Designing a minibinder against a bacterial AsnC-type protein

The target, a bacterial HTH asnC-type domain-containing protein (possibly just one domain of it): MIKLDHRDIEILRVLAREGRVSKAVLAEKINLSATPAWERLKKLEKHGLVTRYCAEFNLRKLGPHVTLFVAAELTDHTAASFQRFERALERHDEVVGCWALGGGFDYLLHIITRDIEAYQTLIDTMLDARIGIARYFTYIVTKQVKGPSAPPFALLAGQSD

The starting design, a 90-residue minibinder: GRPKHQVIVVFTSPDGSEEAIVTIVQDEDGEIELQLLGPDGEVKTRSLPADPDRDIAKMSDDQIGDLAREQFPDDLKDWTPKVYRPYNEN

This is the structural model for those sequences.
Amino acid sequence: MIKLDHRDIEILRVLAREGRVSKAVLAEKINLSATPAWERLKKLEKHGLVTRYCAEFNLRKLGPHVTLFVAAELTDHTAASFQRFERALERHDEVVGCWALGGGFDYLLHIITRDIEAYQTLIDTMLDARIGIARYFTYIVTKQVKGPSAPPFALLAGQSD
Amino acid sequence: GRPKHQVIVVFTSPDGSEEAIVTIVQDEDGEIELQLLGPDGEVKTRSLPADPDRDIAKMSDDQIGDLAREQFPDDLKDWTPKVYRPYNEN
């Protein structure tokens, strides 16, 4: 397990907020000279704590869309049924996330489509492919109240500042 | 309570230029919640008490559209509903 100090945590916060930054920018933001700042970042990358850098997008600039969460329960709760469902999701770009759940439903799907008609076409296509959905409930996102947010790095590392 | 039945209704304005979405959920106790998402992003919510003669899974599309319009009359007057139901409610 990697040990992190407060400057390592600040590096992670800078990356989560601003993405890839230059040596000079990083050093300035964490109050170190360029070489020690960069060496700390390289250690975090080599350890695998920092995996990749991605952009964040404003999807409203591409026109209207709907964001949905779908709670789904499968008919059969066998390993084969779960694998079939999970593999089938890979065919649908509209499904941007999926989590297996404990409790009353088996999966939570995160879906983005143009509109409700497109969503209905997607779900009908999945049901026609017989991927084993017994029932599902659709939750239309009306407002994103928070996020995306940086992970709580200090909390997870056992620090309070 | 725990949701039992769900119906989604997309309403189109009389000139076809706007859409509103009503999500209707009936829980295991029979209580109904309706949520309107308007074209401007405004959200309105209505609650209906349990009624043993009212089961949204058994209501026709016309009855569902009428129920939604009755709860949001200022928003949905003369708007045209299209009803979407879960295909599987085992």

The site combines a helical face of the target, including Ile116, Glu117, Gln120, Asp124 and Leu127, with a strand running from Ala134 to Ile140 and the nearby loop residues Arg130, Ile133 and Thr142. The binder meets it with a five-stranded sheet and the loops near both ends of its chain.

Nothing here was measured: every structure and every effect on binding is a model's prediction. Each mutant is made from, and compared with, the best design so far, called the template. Substitutions are always in the binder.

1. Problem: Binder Gln6, in the first strand, lies against target Phe137 and Thr138 and hydrogen-bonds to the Thr138 backbone. Binder Tyr84, in the fifth strand, rests on target Ile116 and Gln120. Would p.Gln6Phe + p.Tyr84Thr bind better or worse than the template? Solution: Much worse, by prediction. The mutant has no reliable placement on the target. Phenylalanine lacks glutamine's hydrogen-bonding amide and threonine covers less surface than tyrosine, so either could be responsible.

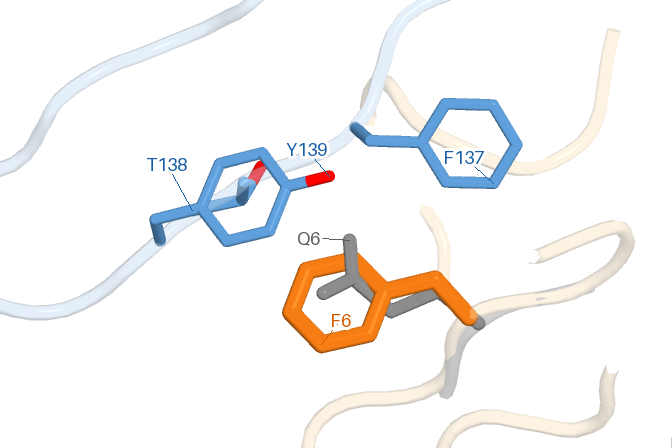
The p.Gln6Phe substitution, overlaid on the template's pose near target Phe137, Thr138 and Tyr139, with the old side chain gray, the new one orange and target residues blue. Only one of the repeated predictions is pictured each time, with dashes for its possible hydrogen bonds; a bond that most other predictions lack is treated as absent in the text.

2. Problem: Binder Tyr87, in the C-terminal loop, leans on target Leu127. Say we engineer in p.Tyr87Ile: gain, loss or no real change? Solution: No real change is predicted, and the template stays. Ile87 keeps the Leu127 contact, although binder Asn88 loses its hydrogen bond to the target Ala134 backbone. A nonpolar side chain apparently serves here without an aromatic ring.

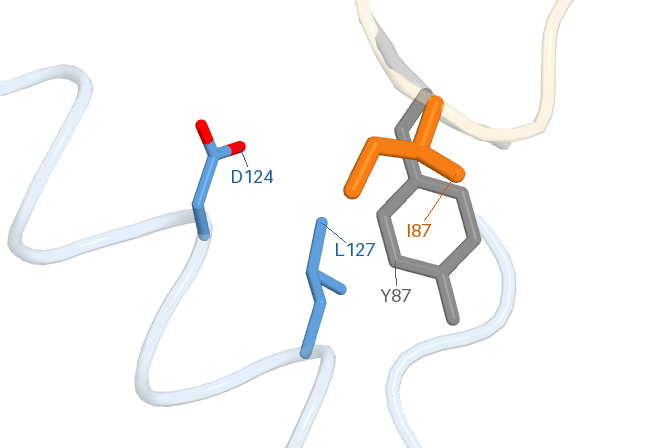
The p.Tyr87Ile substitution beside target Asp124 and Leu127.

3. Problem: Binder Ile21, in the second strand, sits against target Ile116 and Ile140, while binder Tyr87 touches target Leu127. Is p.Ile21Trp + p.Tyr87Phe worse at binding than the template? Solution: Yes, it is predicted to be far worse, and no convincing complex emerges. Tryptophan may be too large for the space beside the target isoleucines. Phenylalanine is the milder change, but neither substitution is tested alone.

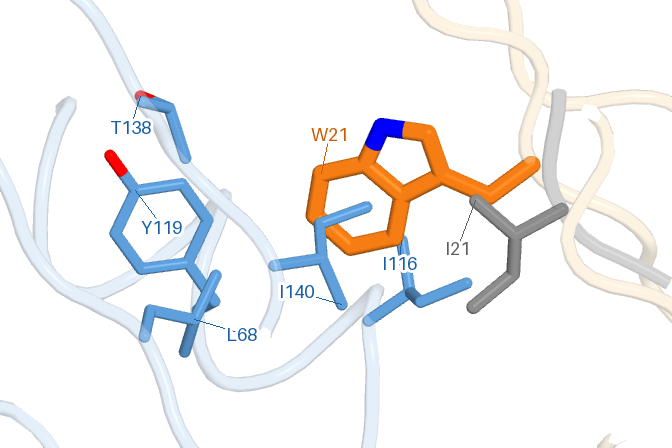
The p.Ile21Trp substitution among target Leu68, Ile116, Tyr119, Thr138 and Ile140.

4. Problem: Binder Asp55 lies in a loop and has no lasting contact with the target. Would p.Asp55Asn bind better or worse? Solution: Neither; predicted binding is about the same. Asn55 also stays clear of the target, which probably explains why removing the charge matters so little.

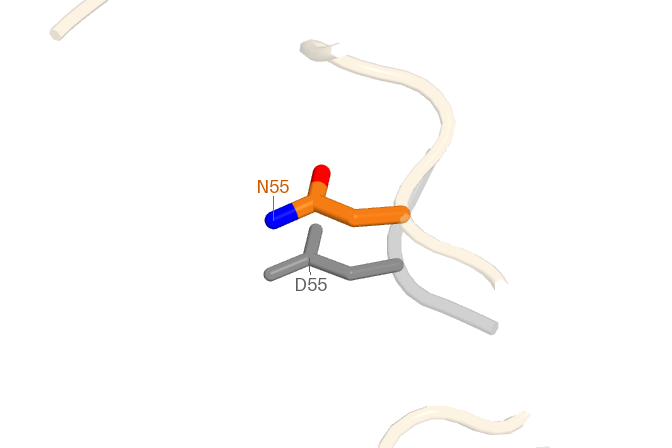
The p.Asp55Asn substitution, with no target residue close enough to draw.

5. Problem: Binder Tyr87 covers target Leu127. Does p.Tyr87Glu bring a gain, a loss or no real change? Solution: A large predicted loss, with the binder's position left uncertain. Isoleucine preserves the nonpolar contact, whereas a charged glutamate is a poor partner for leucine. In this template, presumably, nothing makes up for that.

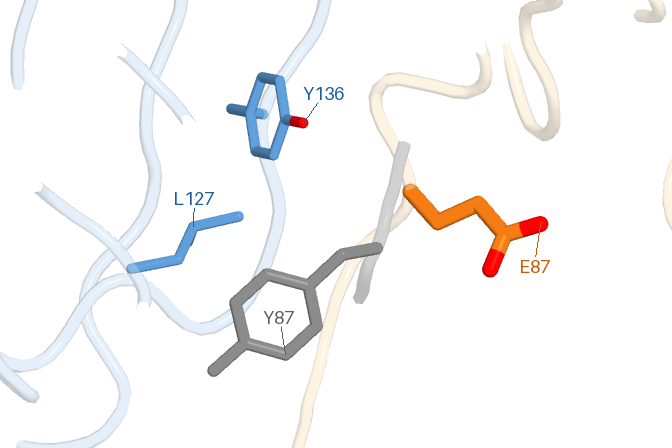
The p.Tyr87Glu substitution near target Leu127 and Tyr136.

6. Problem: In the binder's C-terminal loop, Pro86 rests on target Tyr136 and Tyr87 on target Leu127. Is p.Pro86Tyr + p.Tyr87Asp worse than the template? Solution: Yes, far worse in the model, which cannot place it reliably. Aspartate may leave Leu127 poorly covered, as glutamate might in mutant 5. Tyr86 brings no rescue, but its own effect cannot be separated out.

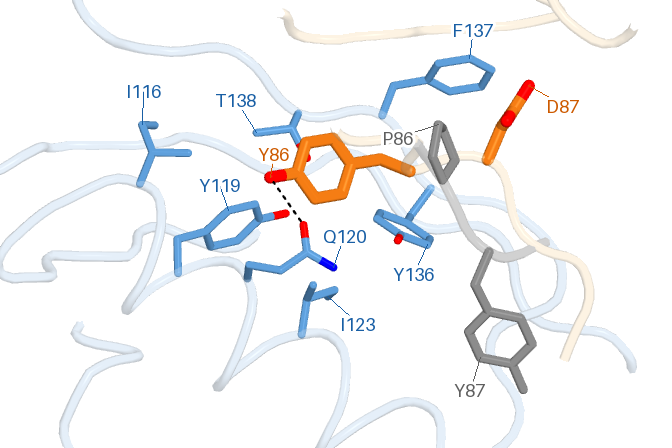
The p.Pro86Tyr + p.Tyr87Asp substitutions, with target residues including Gln120, Tyr136, Phe137 and Thr138.

7. Problem: Binder Gln6 touches target Phe137 and Thr138 and hydrogen-bonds to the latter's backbone. Would p.Gln6Ile bind better or worse? Solution: Much worse, the model predicts, and no dependable arrangement is found. Isoleucine offers nonpolar surface, but its side chain cannot hydrogen-bond, which may leave a target backbone group without a partner.

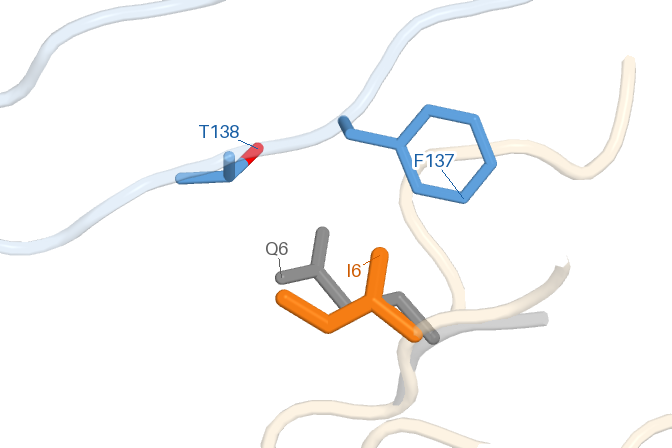
The p.Gln6Ile substitution, overlaid on the template's pose beside target Phe137 and Thr138.

8. Problem: Binder Asn88, in the C-terminal loop, hydrogen-bonds to the backbone of target Ile133 and Ala134. With p.Asn88His, is there a gain, a loss or no real change? Solution: No real change in computed binding. His88 holds no steady contact, while binder Glu89 gains a salt bridge to target Arg130. The new pairing may offset the lost bonds, or those bonds may contribute little.

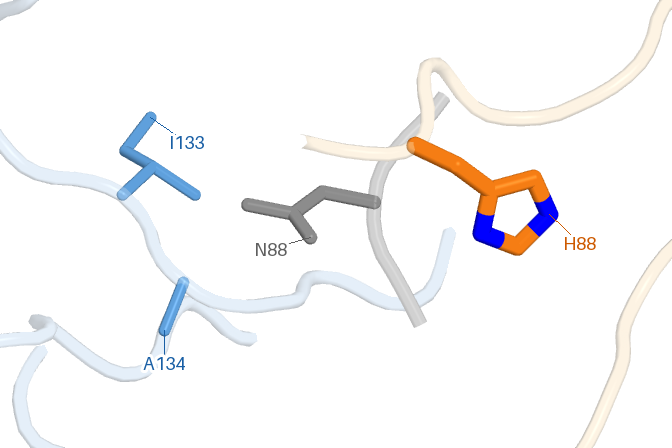
The p.Asn88His substitution near target Ile133 and Ala134.

9. Problem: Binder Gln6 lies along target Phe137 and Thr138, hydrogen-bonded to the Thr138 backbone. Is p.Gln6Ser worse than the template? Solution: Yes, it is expected to bind far worse, and the complex is poorly defined. Serine can form hydrogen bonds, but is probably too short to reproduce glutamine's reach and packing.

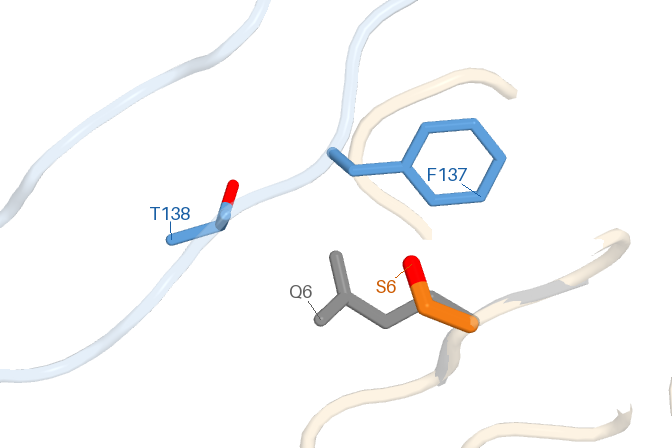
The p.Gln6Ser substitution, overlaid on the template's pose next to target Phe137 and Thr138.

10. Problem: Take binder Gln6 again, with its packing on target Phe137 and Thr138 and its bond to the target backbone. Would p.Gln6Tyr bind better or worse? Solution: Predicted binding is much worse, without a trustworthy placement. Tyrosine has length and a polar tip, but its ring is bulky and rigid. Together, the substitutions here suggest a need for a slender side chain that puts a hydrogen-bonding group at just the distance glutamine does.

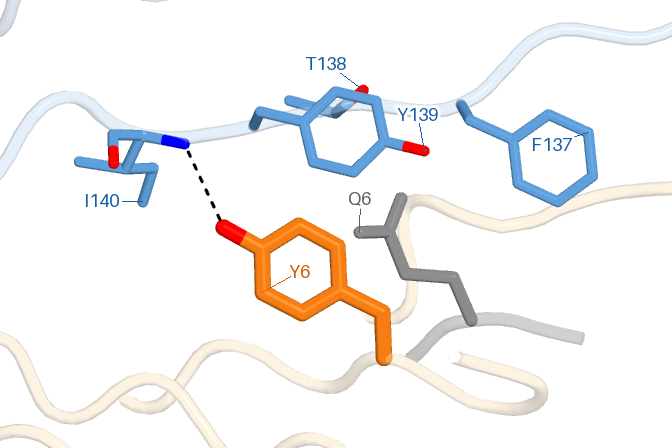
The p.Gln6Tyr substitution alongside target Phe137, Thr138, Tyr139 and Ile140.

11. Problem: Binder Ile8, in the first strand, presses on target Thr138. Say we introduce p.Ile8Lys: gain, loss or no real change? Solution: A large loss is predicted, and the binder finds no settled position. Lysine would likely bury a charge in largely nonpolar surroundings, and it gives up the branched shape that suits a strand.

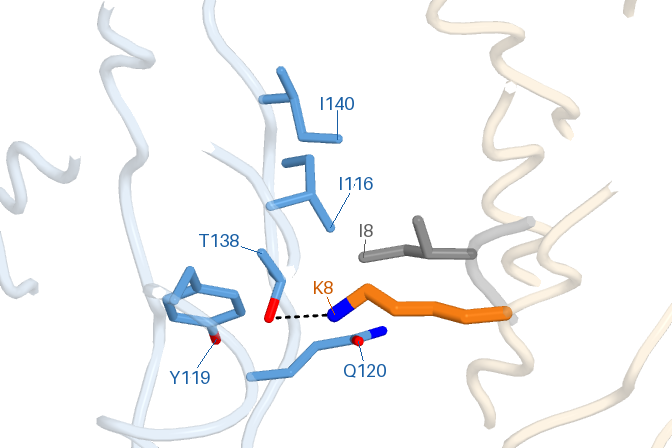
The p.Ile8Lys substitution among target Ile116, Tyr119, Gln120, Thr138 and Ile140.

12. Problem: Binder Arg54, in a loop, has no persistent target contact, while binder Asn88 hydrogen-bonds to the backbone of target Ile133 and Ala134. Is p.Arg54Ile + p.Asn88His worse than the template? Solution: No, it is predicted to be equivalent. Ile54 stays off the target, His88 only grazes Ala134, and binder Lys82 gains a salt bridge to target Glu117. As in mutant 8, the Asn88 bonds seem replaceable.

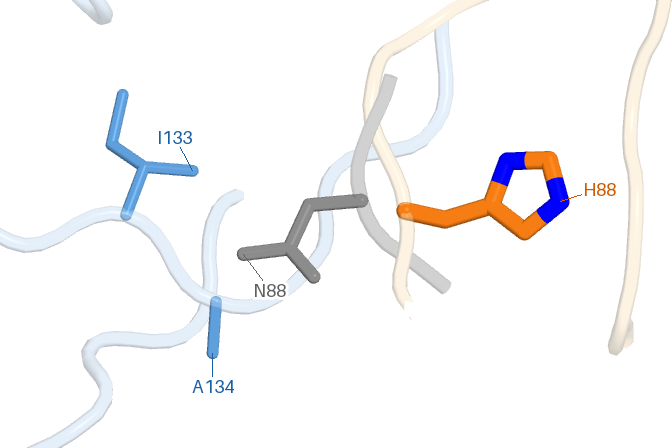
The p.Asn88His substitution of this mutant, beside target Ile133 and Ala134.

13. Problem: Binder Val43, in the fourth strand, touches target Thr142. Would p.Val43Leu bind better or worse? Solution: Much worse, according to the model, which gives no credible complex. Leucine is only slightly larger, but it branches farther from the backbone and may crowd Thr142 or disturb the binder's sheet. The contacts do not settle which.

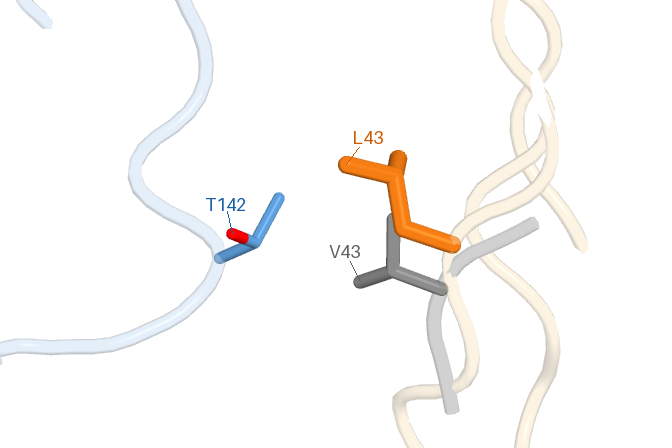
The p.Val43Leu substitution next to target Thr142.

14. Problem: Binder Glu89, near the chain's end, has no stable contact with the target. Is p.Glu89Leu a gain, a loss or no real change? Solution: No real change is expected. Leu89 nestles against target Leu127, Ile133, Ala134, Arg135 and Tyr136, while binder Asn88 loses its bond to the Ala134 backbone. The extra packing may merely repay the cost of rearranging the tail.

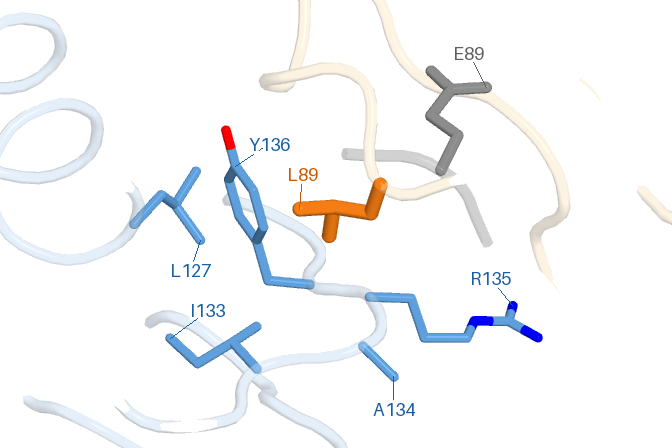
The p.Glu89Leu substitution, with the template overlaid on the new pose near target Leu127 and Ile133 through Tyr136.

15. Problem: Binder Leu37, in the third strand, rests on target Thr142. Is p.Leu37Ile worse than the template? Solution: No, the two are computed to bind about equally. Ile37 touches target Ile140 as well as Thr142. Binder Lys82 pairs with target Glu117 and the binder Arg85 backbone hydrogen-bonds to target Gln120, while the bond from binder Asn88 to target Ala134 disappears. Similar size and nonpolar character probably make the swap tolerable.

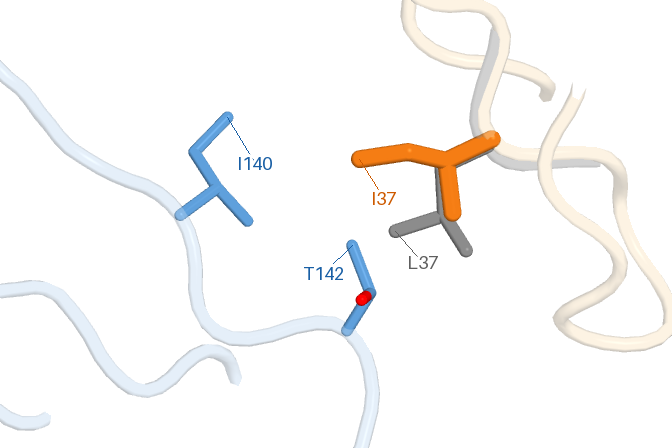
The p.Leu37Ile substitution beside target Ile140 and Thr142.

16. Problem: Binder Lys4, in the first strand, only brushes target Phe137. Would p.Lys4Arg bind better or worse? Solution: Neither; the prediction is about the same. Arg4 touches Phe137 just as lightly, as might be expected when one long, positive side chain replaces another at the interface's edge.

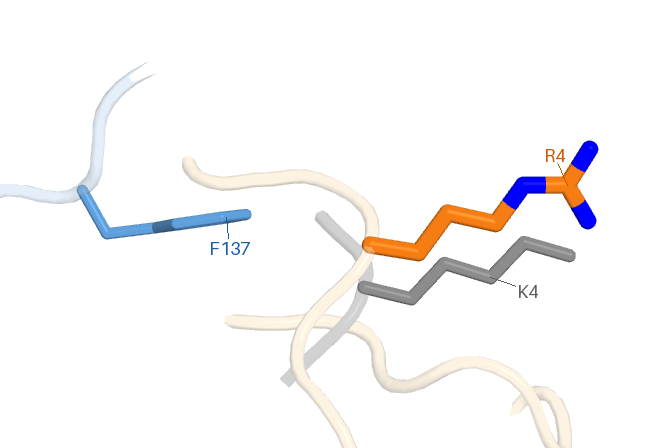
The p.Lys4Arg substitution near target Phe137.

17. Problem: Binder Pro86 lies on target Tyr136, and binder Tyr87 on target Leu127. Say we engineer in p.Pro86Gln + p.Tyr87Glu: gain, loss or no real change? Solution: A large predicted gain, and this mutant becomes the template. Gln86 keeps the Tyr136 contact and hydrogen-bonds to target Gln120 and Thr138, while the Glu87 backbone hydrogen-bonds to Tyr136. Binder Lys82 pairs with target Glu117, and binder Asn88 loses its bond to target Ala134. Since p.Tyr87Glu alone is strongly disfavored, Gln86 makes the difference in that background, perhaps by linking the target's helix and strand and freeing the loop from proline's constraint. Whether it would help without Glu87 is untested.

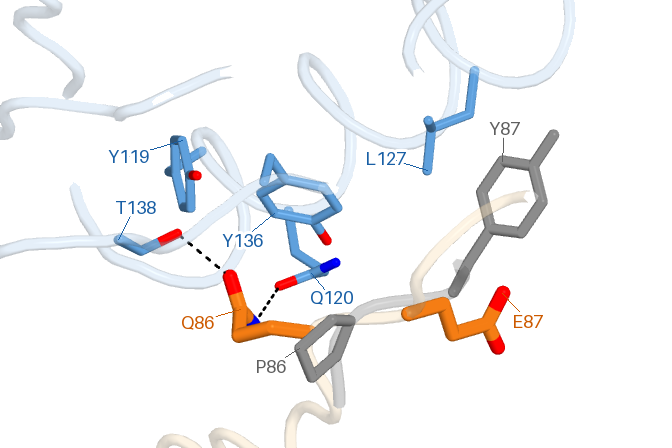
The p.Pro86Gln + p.Tyr87Glu substitutions among target Tyr119, Gln120, Leu127, Tyr136 and Thr138.

18. Problem: In the new template, binder Glu89 just grazes target Ala134. Is p.Glu89Arg worse at binding? Solution: No, it is predicted to be better, and it becomes the template. Arg89 makes only glancing contact with target Asp124, so direct contacts do not explain the gain. A positive charge may suit the neighborhood of target Asp124 and Asp128 better than a negative one.

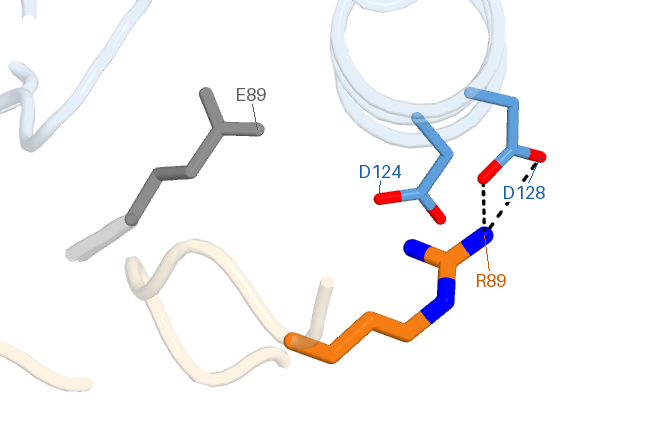
The p.Glu89Arg substitution, with the previous template overlaid on the new pose near target Asp124 and Asp128.

The best design overall is mutant 18, carrying p.Pro86Gln + p.Tyr87Glu + p.Glu89Arg. It is predicted to bind far better than the starting design, with a confidently modelled interface.

Its sequence: GRPKHQVIVVFTSPDGSEEAIVTIVQDEDGEIELQLLGPDGEVKTRSLPADPDRDIAKMSDDQIGDLAREQFPDDLKDWTPKVYRQENRN

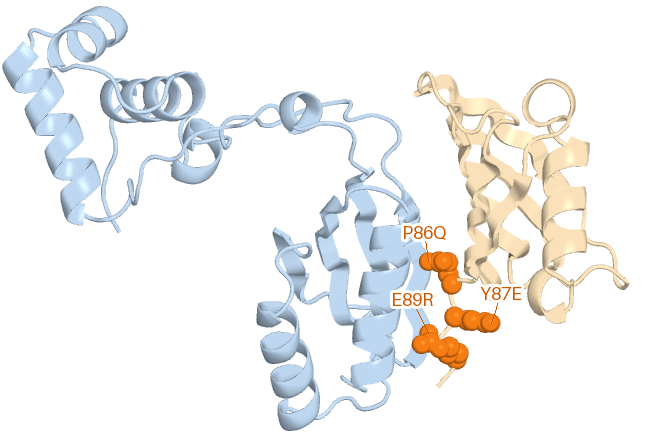
The whole final complex, with the target pale blue, the binder pale orange and the side chains that differ from the start as orange spheres.

What does this target want from a binder? Along its strand, the predictions favor glutamine at binder position 6, bonded to the Thr138 backbone, with compact nonpolar residues around it. Binder Ile8 meets target Thr138 and Ile140, binder Val10 and Ile21 meet target Ile116, and binder Val43 and Leu37 meet target Thr142, with isoleucine also acceptable at 37. On the target's helix, the final model has binder Tyr84 covering Ile116, Glu117 and Gln120, and binder Lys82 pairing with Glu117, though that salt bridge also appears in mutants with no predicted gain.

In the binder's tail, the predictions favor Gln86 together with Glu87, with the glutamine bridging target Gln120 and Thr138, and then arginine at 89. In that arrangement binder Asn88 takes over the contact with target Leu127. They disfavor aromatic, branched or short replacements for Gln6, lysine at 8, leucine at 43 and an acidic residue at 87 without Gln86. Tryptophan at 21 and threonine at 84 are suspect, but appear only alongside other substitutions. The changes tried at binder positions 4, 54, 55 and 88 make little predicted difference.